How do you grip a protein surface where greasy side chains sit right beside charged ones? Leucines and aromatic rings favor being covered, while aspartates and lysines are costly to take out of water unless they get a polar partner. That is the problem posed by this helical site on a PA2169 family four-helix-bundle protein from an unclassified Mucilaginibacter.

The target sequence: MENTRATVDILNDLVQINNDRIRGFQHALNDVKDGDTDIRYLFTNCIGQSHQFKMELATEVQALSNPKDVQNNSSVPGALHRTWLDLKAKFSSHTTHSILEDCEFGEDTIIKTYTLALDEDYIPAYIREMLTKHKVILQKSHDEVRSLRDAVAH

The starting design, a 79-residue minibinder: SKEFDKEIDELIEEIKKLLKELEERGPNEEIKQKIEVVEEILKEIEKYRRKGKLSKWQKAKIIMILERILKYLKGMANQ

A model of the two together, with the target as the first chain:
């Protein structure tokens, strides 16, 4: 019961960081040039990935919650994620390289969050498998963002 | 968990030092706004730590947030 509540808190935090990822890539998509087709395609795919991840995470939150446990899932990490997103937006520039740097930073953040979640030994095996699958996909996206960033002239 | 608390304290102190250095560069509205956002984040962290309700997981997440803030501030200081 205590471990179920802790698992739900982790899953809700992962929903929120996927929300942050969607907002970050939407902002990046608005800032890149129309002619940067490969970059725009990657950003659109990342947004779609996070929408899918949120659906899968929310399904497990629903399955593990009861009416009493669903009450107010605000957590310190969730509030701090939203504040951090505001901070990151204020530091953003509009060069293609800097936009990709911000995206790579966002990918580092969500990957580290999944890694920390996977370090918890109380997470049920089927949820651990789901989070591992998400992390694999996130790592591929991170490597693609880094590759595009490094291809842009310094 | 005591290791996480020590790391949070060390990161906050390093961030505060860097904020002071940035303030000493003189007036810059953009830097001032960024300092204010960072100070609000630190205030919220201290508020929740005083309540004594942070799990190990939540402390680890705070460390991650603080590490990224520090990286951003170091980038600003190098400009």
């Amino acid at each position: 019961m205590e471990n179920t509540r802790a698992t739900v808190d982790i899953l809700n935090d992962l929903v929120q960081i996927n929300n942050d990822r969607i907002r970050g890539f939407q902002h990046a998509l608005n800032d890149v040039k129309d002619g940067d087709t490969d970059i725009r395609y990657l950003f659109t795919n990342c947004i779609g990935q996070s929408h899918q991840f949120k659906m899968e995470l929310a399904t497990e939150v629903q399955a593990l919650s009861n009416p009493k446990d669903v009450q107010n899932n605000s957590s310190v990490p969730g509030a701090l994620h939203r504040t951090w997103l505001d901070l990151k937006a204020k530091f953003s520039s509009h060069t293609t390289h800097s936009i990709l740097e911000d995206c790579e930073f966002g990918e580092d953040t969500i990957i580290k969050t999944y890694t920390l979640a996977l370090d918890e030994d109380y997470i049920p095996a089927y949820i651990r498998e789901m989070l591992t699958k998400h992390k694999v996909i996130l790592q591929k996206s991170h490597d693609e963002v880094r590759s595009l960033r490094d291809a842009v002239a310094h | 968990s005591k290791e996480f608390d020590k790391e949070i304290d060390e990161l906050i102190e390093e961030i505060k030092k860097l904020l002071k250095e940035l303030e000493e560069r003189g007036p810059n509205e953009e830097i001032k706004q960024k300092i204010e956002v960072v100070e609000e984040i630190l205030k919220e962290i201290e508020k929740y730590r005083r309540k004594g309700k942070l799990s190990k997981w939540q402390k680890a997440k705070i460390i991650m947030i603080l590490e990224r803030i520090l990286k951003y501030l170091k980038g600003m200081a190098n400009q």

All structures and binding effects here are computed rather than measured, and they may be mistaken.

The binder initially meets the target with its second and third helices. Each design mutates the current lead, which begins as the starting sequence, and mutations carry forward only when that design is predicted to bind better.

V38E puts an acid in helix 2, where binder Val38 has no stable contact with the target. Would this design outcompete the current lead?

Result: Plausibly not; they are predicted to be evenly matched. Glu38 hydrogen-bonds to target Trp84, and neighboring contacts reshuffle. The new bond may only repay the cost of drawing a charge out of water.

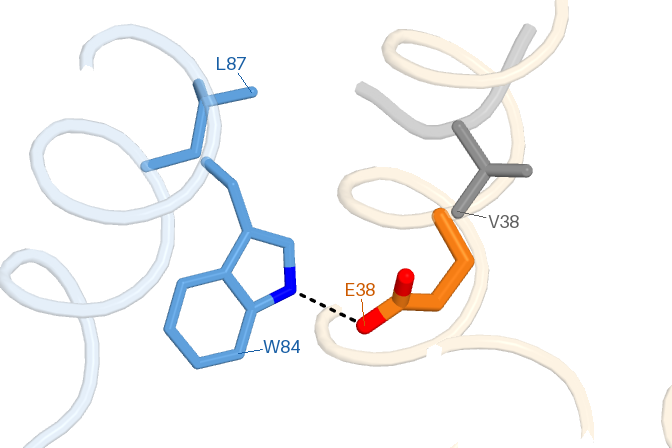
V38E, with the old side chain in gray, the new one in orange, and target Trp84 and Leu87 in blue. Throughout, dashed lines are the polar contacts of just the one model drawn; the description keeps to bonds found in a majority of the models.

E67D shortens binder Glu67, a helix 3 residue with no lasting hold on the target. Where does this design land relative to the current lead?

Result: On par, by prediction. Asp67 finds no partner either. The modelled binder shifts its position, which the contacts do not explain.

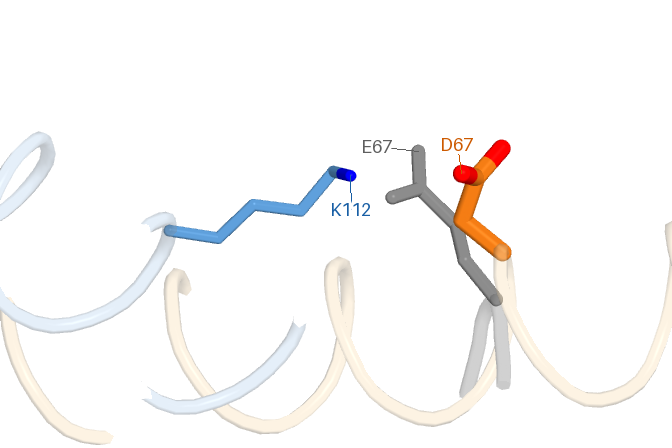
E67D, shown with target Lys112.

K34L, V37E and M76Y come together. Binder Lys34 and Met76 both touch target Phe91, while Val37 rests against target Leu87 and Lys90. Is binding lower or higher afterward?

Result: Neither; predicted binding is essentially the same. Leu34 covers target Leu87 and Phe91, and Glu37 forms a salt bridge with target Lys90, but Tyr76 loses touch with the target. Gains and losses may cancel.

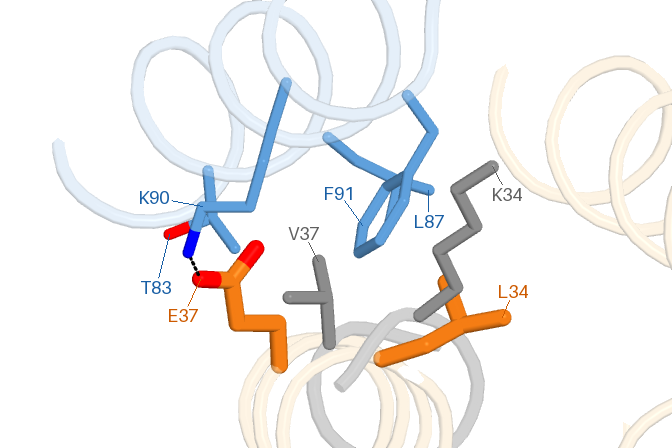
V37E and K34L, with target Leu87, Lys90 and Phe91.

Binder Lys34 lies against target Phe91, Tyr48 meets target Val76, and Lys56 grazes target Glu120. Which direction does affinity move with K34R, Y48L and K56R?

Result: Nowhere; the computed affinity stays put. Arg34 keeps target Phe91, Leu48 turns to target Leu80, and Arg56 pairs with the charge of target Glu120. Salt bridges compete with water, which may be why adding one brings no net gain here.

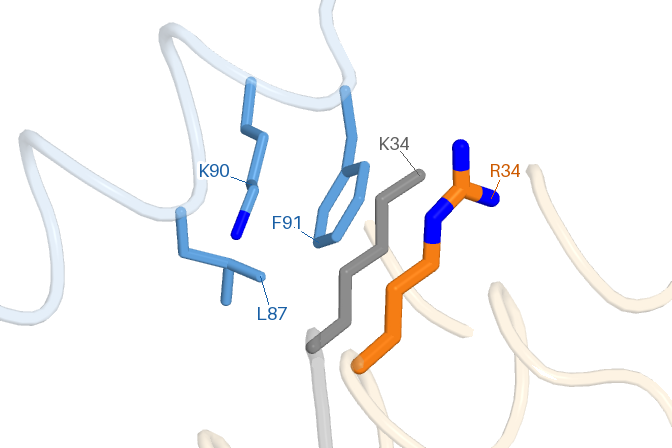
K34R, with target Leu87, Lys90 and Phe91.

A60G removes the methyl group of binder Ala60, which just brushes target Leu116 from helix 3. Would this design outcompete the current lead?

Result: Plausibly not; the prediction is a draw. Gly60 keeps the same faint contact, suggesting that the methyl adds little.

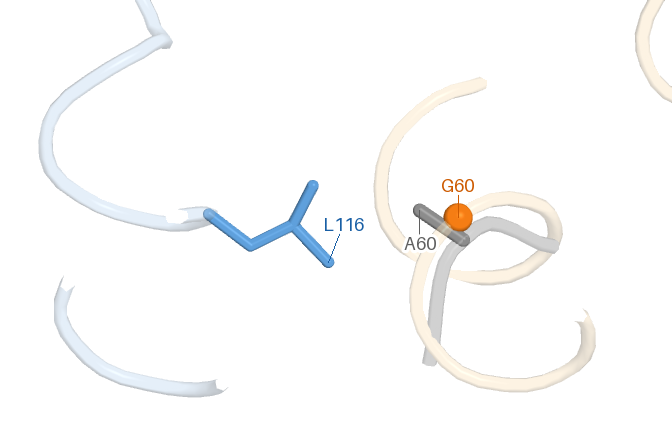
A60G, shown with target Leu116.

Near the start of helix 3, binder Gln58 leans on target Pro77. Where does Q58A land relative to the current lead?

Result: Level with it in the prediction. Ala58 hardly reaches the proline, so that contact appears dispensable.

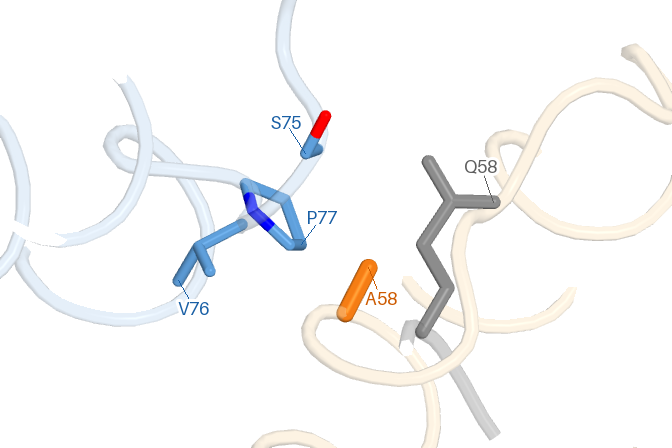
Q58A, with target Ser75, Val76 and Pro77.

V38A trims binder Val38, which has no regular target partner in the current lead. Is binding lower or higher?

Result: Neither; modelled binding is about the same. Ala38 also stays out of contact. With valine, glutamate and alanine faring alike, this position seems permissive in the starting design.

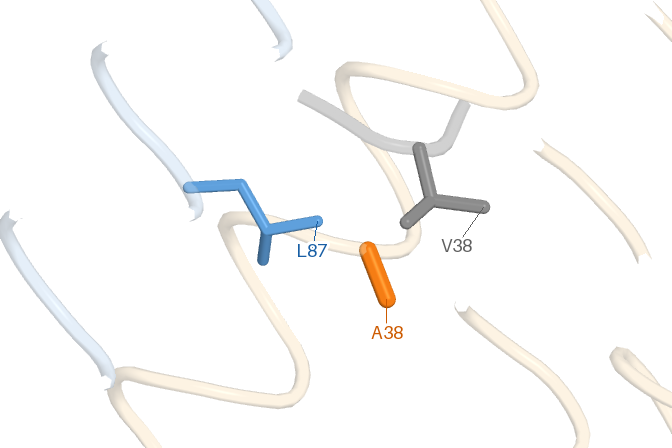
V38A, shown with target Leu87.

I62V takes one carbon from binder Ile62, which sits against target Leu80. Which way does affinity move?

Result: It is predicted to hold steady. Val62 still reaches the same leucine, so the extra carbon is probably unnecessary.

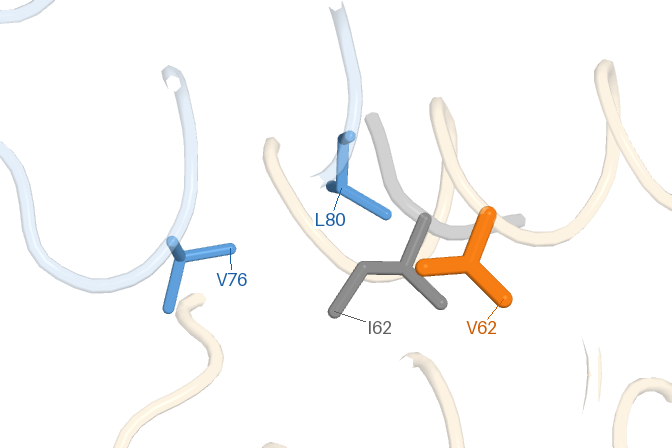
I62V, with target Val76 and Leu80.

In helix 3, binder Arg68 lies along target Phe105. R68K keeps the charge but gives up the flat guanidinium group. Would it outcompete the current lead?

Result: Plausibly not; they are computed to be about equal. The modelled placement of this design is uncertain, however, so there are no trustworthy contacts to explain the tie.

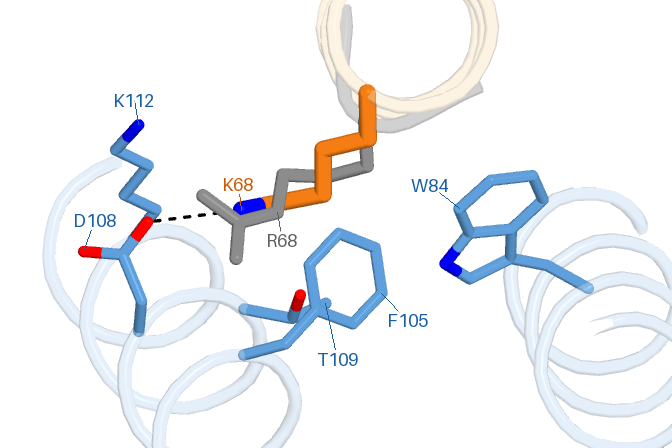
R68K, with target Trp84, Phe105 and Asp108.

I65Q, R68K and Y72L alter one face of helix 3, where binder Ile65, Arg68 and Tyr72 touch target Leu80, Phe105 and Phe91, respectively. Where does this design land?

Result: On par with the current lead, as modelled. Gln65 meets target Trp84 instead of Leu80. Lys68 touches target Trp84 and Phe105 and forms a salt bridge with Asp102, while Leu72 covers target Leu87 and Phe91. Placing a polar amide among greasy groups may offset the added contacts.

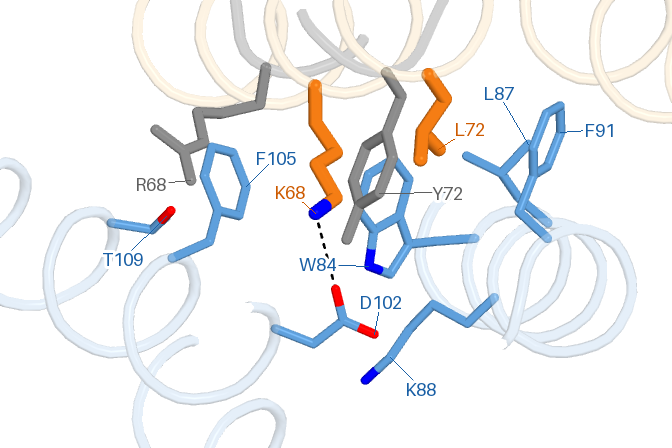
R68K and Y72L, with target Trp84, Leu87, Phe91, Asp102 and Phe105.

R68Y puts an aromatic ring where binder Arg68 meets target Phe105. Is binding lower or higher?

Result: Neither; it is expected to be much the same. Tyr68 contacts target Trp84, Lys88 and Phe105. Its broader coverage may simply replace whatever arginine's charge supplies.

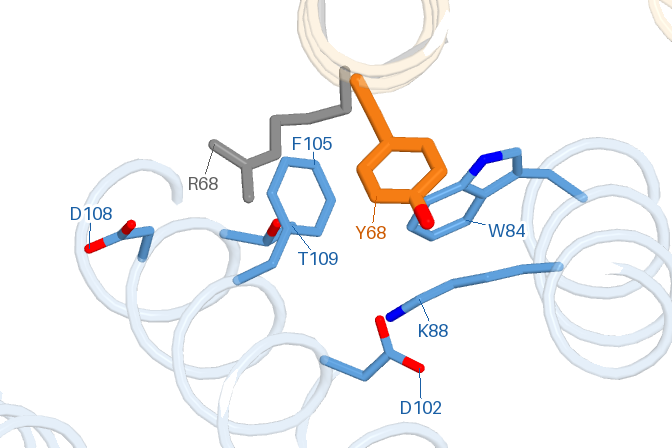
R68Y, with target Trp84, Lys88 and Phe105.

Binder Glu44 skims target Leu80, while binder Tyr48, Gln58 and Ile65 touch target Val76, Pro77 and Leu80, respectively. Which direction does affinity move with E44A, Y48M, Q58D and I65M?

Result: Nowhere, according to the prediction. Met48 spreads over target Val76, Ala79 and Leu80, Met65 spans target Leu80 and Trp84, and Ala44 stays marginal. Asp58 touches target Val76 but also sits near target Asp13, where repulsion between the acids could cancel better packing.

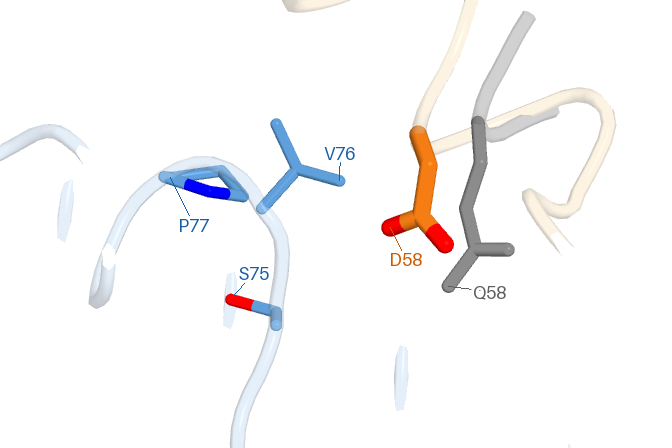
Q58D, with target Ser75, Val76 and Pro77.

I65M alone replaces branched binder Ile65, which touches target Leu80, with a longer, more flexible side chain. Would this design outcompete the current lead?

Result: Yes, and by a wide predicted margin. It becomes the current lead, so I65M carries forward. Met65 keeps target Leu80 and adds Trp84, probably because an unbranched, nonpolar chain can fit against both, whereas isoleucine and glutamine each reached only one. Helix 2 also gains contacts, including binder Val38 with target Phe91. The previous design contained this same mutation, so its companions there apparently masked the benefit.

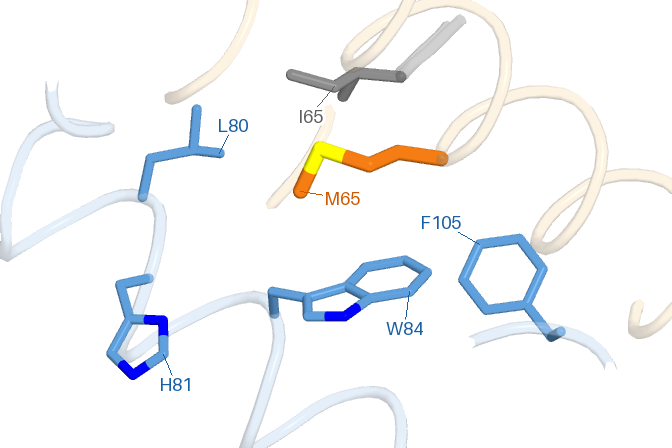
I65M, with target Leu80, His81, Trp84 and Phe105.

Binder Lys34 now touches target Lys90 and Phe91, and Val37 meets target Asp86, Leu87 and Lys90. Binder Ala60 grazes target Leu116, and Met65 spans target Leu80 and Trp84. Where does a design with K34Y, V37H, A60L and M65W land?

Result: Far below the current lead in predicted binding. Tyr34 and His37 both touch target Leu87 but let go of Lys90. Leu60 reaches target Leu116, and Trp65 adds target His81. Meanwhile, binder Val38, Glu40 and Ile41 lose contacts. The added bulk may prop helix 2 away from the target, though no single mutation can be blamed.

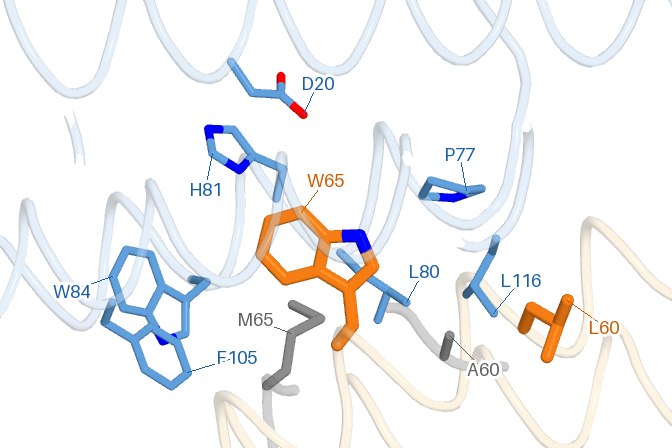
M65W and A60L, with target Leu80, His81, Trp84 and Leu116.

In helix 2, binder Glu40 touches target Thr83, and Glu44 touches target Leu80 and Thr83. In helix 3, binder Trp57 covers target Ile10, Leu116 and Ala117. Is binding lower or higher after E40K, E44Q and W57L?

Result: Much higher, by prediction, and all three mutations join the current lead. Lys40 stays against target Thr83, Gln44 hydrogen-bonds to it, and Leu57 settles by target Asp13, Leu14 and Thr113. Elsewhere, binder Phe4 reaches target Leu116, Ser55 hydrogen-bonds to target Asp13, and Leu73 meets target Phe91. The smaller leucine may allow closer seating, and shedding acids may suit a site with many of its own, but these effects cannot be separated.

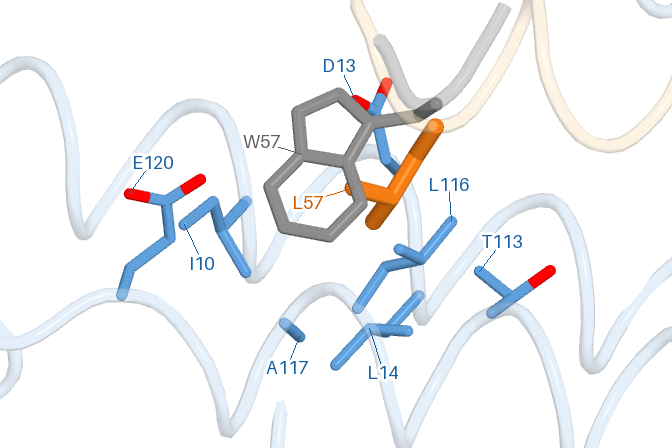
W57L, with target Ile10, Asp13, Leu14, Thr113 and Leu116.

Binder Gln44 hydrogen-bonds to target Thr83, Ala60 brushes target Leu116, and Ile69 rests on target Trp84 and Leu87. Which direction does affinity move with Q44E, A60R and I69F?

Result: Sharply downward in the prediction, so the current lead stands. Glu44 loses the hydrogen bond, Arg60 lies against target Leu116, and Phe69 keeps isoleucine's partners. Binder Ile41 loses target Leu80 and Trp84, and binder Leu73 loses target Phe91. Crowding by the new ring could be responsible, as could either new charge.

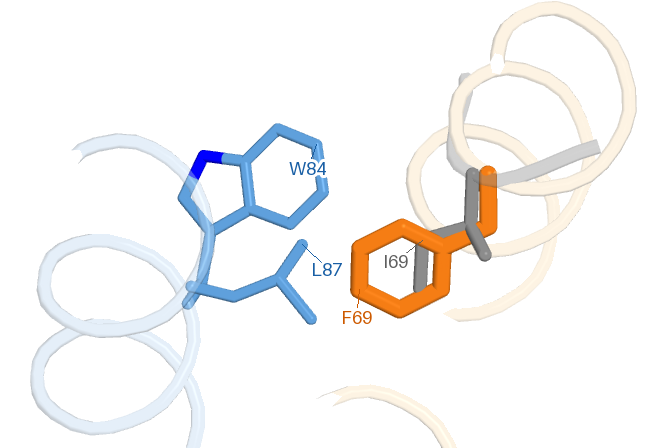
I69F, with target Trp84 and Leu87.

K34D shortens binder Lys34 and reverses its charge where it lies against target Lys90 and Phe91. Would this design outcompete the current lead?

Result: No, it is predicted to lose. Despite their opposite charges, Asp34 scarcely reaches target Lys90. Binder Gln33 gains a hydrogen bond to that lysine, but binder positions 34, 38 and 73 all lose target Phe91. The long hydrocarbon stem of Lys34 probably matters more than its charge, which fits the earlier ties for designs with leucine or arginine here.

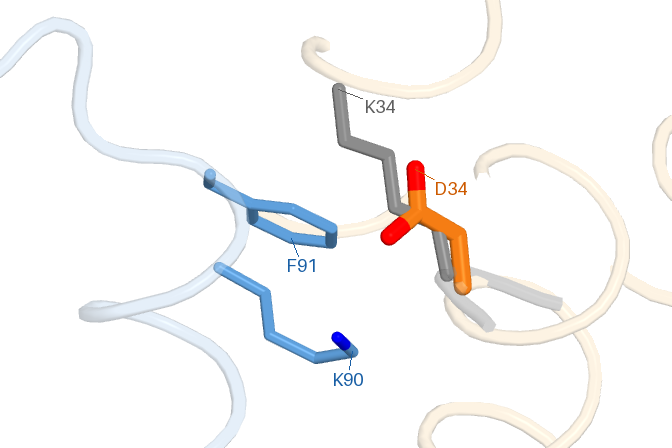
K34D, with target Lys90 and Phe91.

Binder Leu54, in a loop, grazes target Val76, and Met76 touches target Phe91. Binder Lys61 lies along target Ile17 and Thr109, with a salt bridge to target Asp20 and a hydrogen bond to target His81. Where does a design with L54I, K61R and M76E land?

Result: On par in predicted binding, leaving the current lead in place. Ile54 makes no lasting contact, Glu76 still touches target Phe91, and Arg61 keeps target Ile17 and Asp20 while losing His81 and Thr109. The preserved salt bridge, plus a new hydrogen bond from binder Gln58 to target Asp13, may cushion the losses.

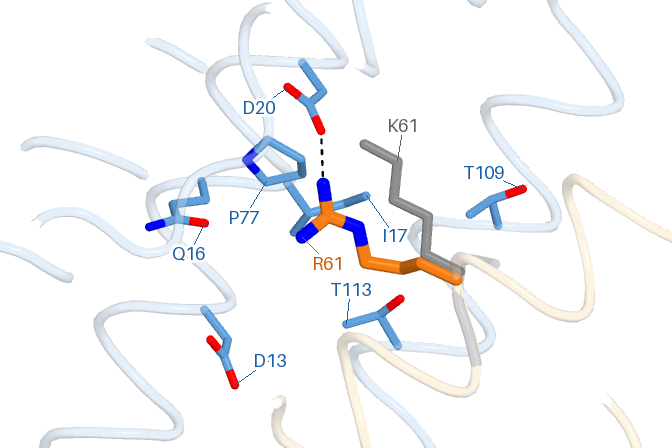
K61R, with target Asp13, Ile17, Asp20 and Thr109.

Binder Ile41 contacts target Leu80, Thr83, Trp84 and Leu87. Binder Tyr48 touches target Val76, Ile62 meets target Leu80, and Ile69 rests on target Trp84 and Leu87. Is binding lower or higher after I41L, Y48Q, I62A and I69T?

Result: Higher, as computed, and this design becomes the current lead. Leu41 holds target Thr83, Trp84 and Leu87, while Gln48 and Ala62 fall out of contact and Thr69 only skims its old partners. Binder Gln44 loses its hydrogen bond but reaches target Ala79, and binder Leu57 trades target Asp13 for Ile17. Smaller side chains may let the helices settle more comfortably, but the contacts do not clearly explain the gain.

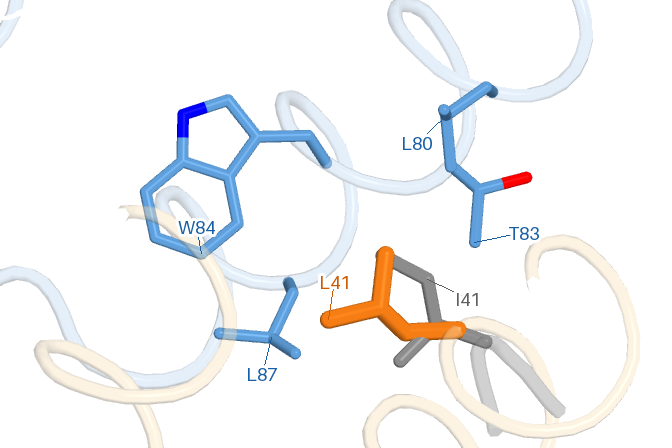
I41L, with target Leu80, Thr83, Trp84 and Leu87.

That design is the best overall, and it is predicted to bind far better than the start. It carries E40K, I41L, E44Q, Y48Q, W57L, I62A, I65M and I69T, and its interface is modelled with confidence.

The final sequence: SKEFDKEIDELIEEIKKLLKELEERGPNEEIKQKIEVVEKLLKQIEKQRRKGKLSKLQKAKAIMMLERTLKYLKGMANQ

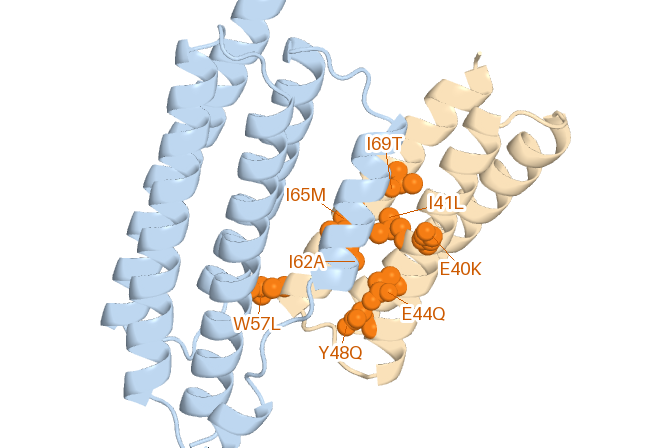
The final complex, with the target in pale blue, the binder in pale orange, and side chains that differ from the start as orange spheres.

So what does this target want from a binder? The predictions favor moderately sized nonpolar side chains over the stripe formed by target Leu80, Trp84, Leu87 and Phe91. The clearest case is flexible methionine at binder position 65, the only gain traced to a single mutation. Binder Val37, Val38, Leu41, Ile45, Tyr72, Leu73 and Met76 cover the rest of the stripe, helped by a side chain with enough hydrocarbon reach at position 34. Alongside, binder Leu57 fits against target Leu14, Ile17 and Thr113, and binder Met64 lies by target Phe105 and Thr109.

Around that core, the favored design answers target acids with suitable partners. Binder Lys56, Lys61 and Arg68 pair with target Glu120, Asp20 and Asp102, respectively, while binder Ser55 and Gln58 hydrogen-bond to target Asp13. Non-acidic residues at binder positions 40 and 44, and smaller ones at 48, 57, 62 and 69, are also favored, though only as parts of combined changes.

The predictions argue against a short acid at binder position 34 and, less directly, against an acid near target Asp13 or extra aromatic bulk at binder positions 65 and 69. Added contacts alone often bring no predicted benefit. What the predictions favor is a side chain that reaches its partner while letting its neighbors keep theirs.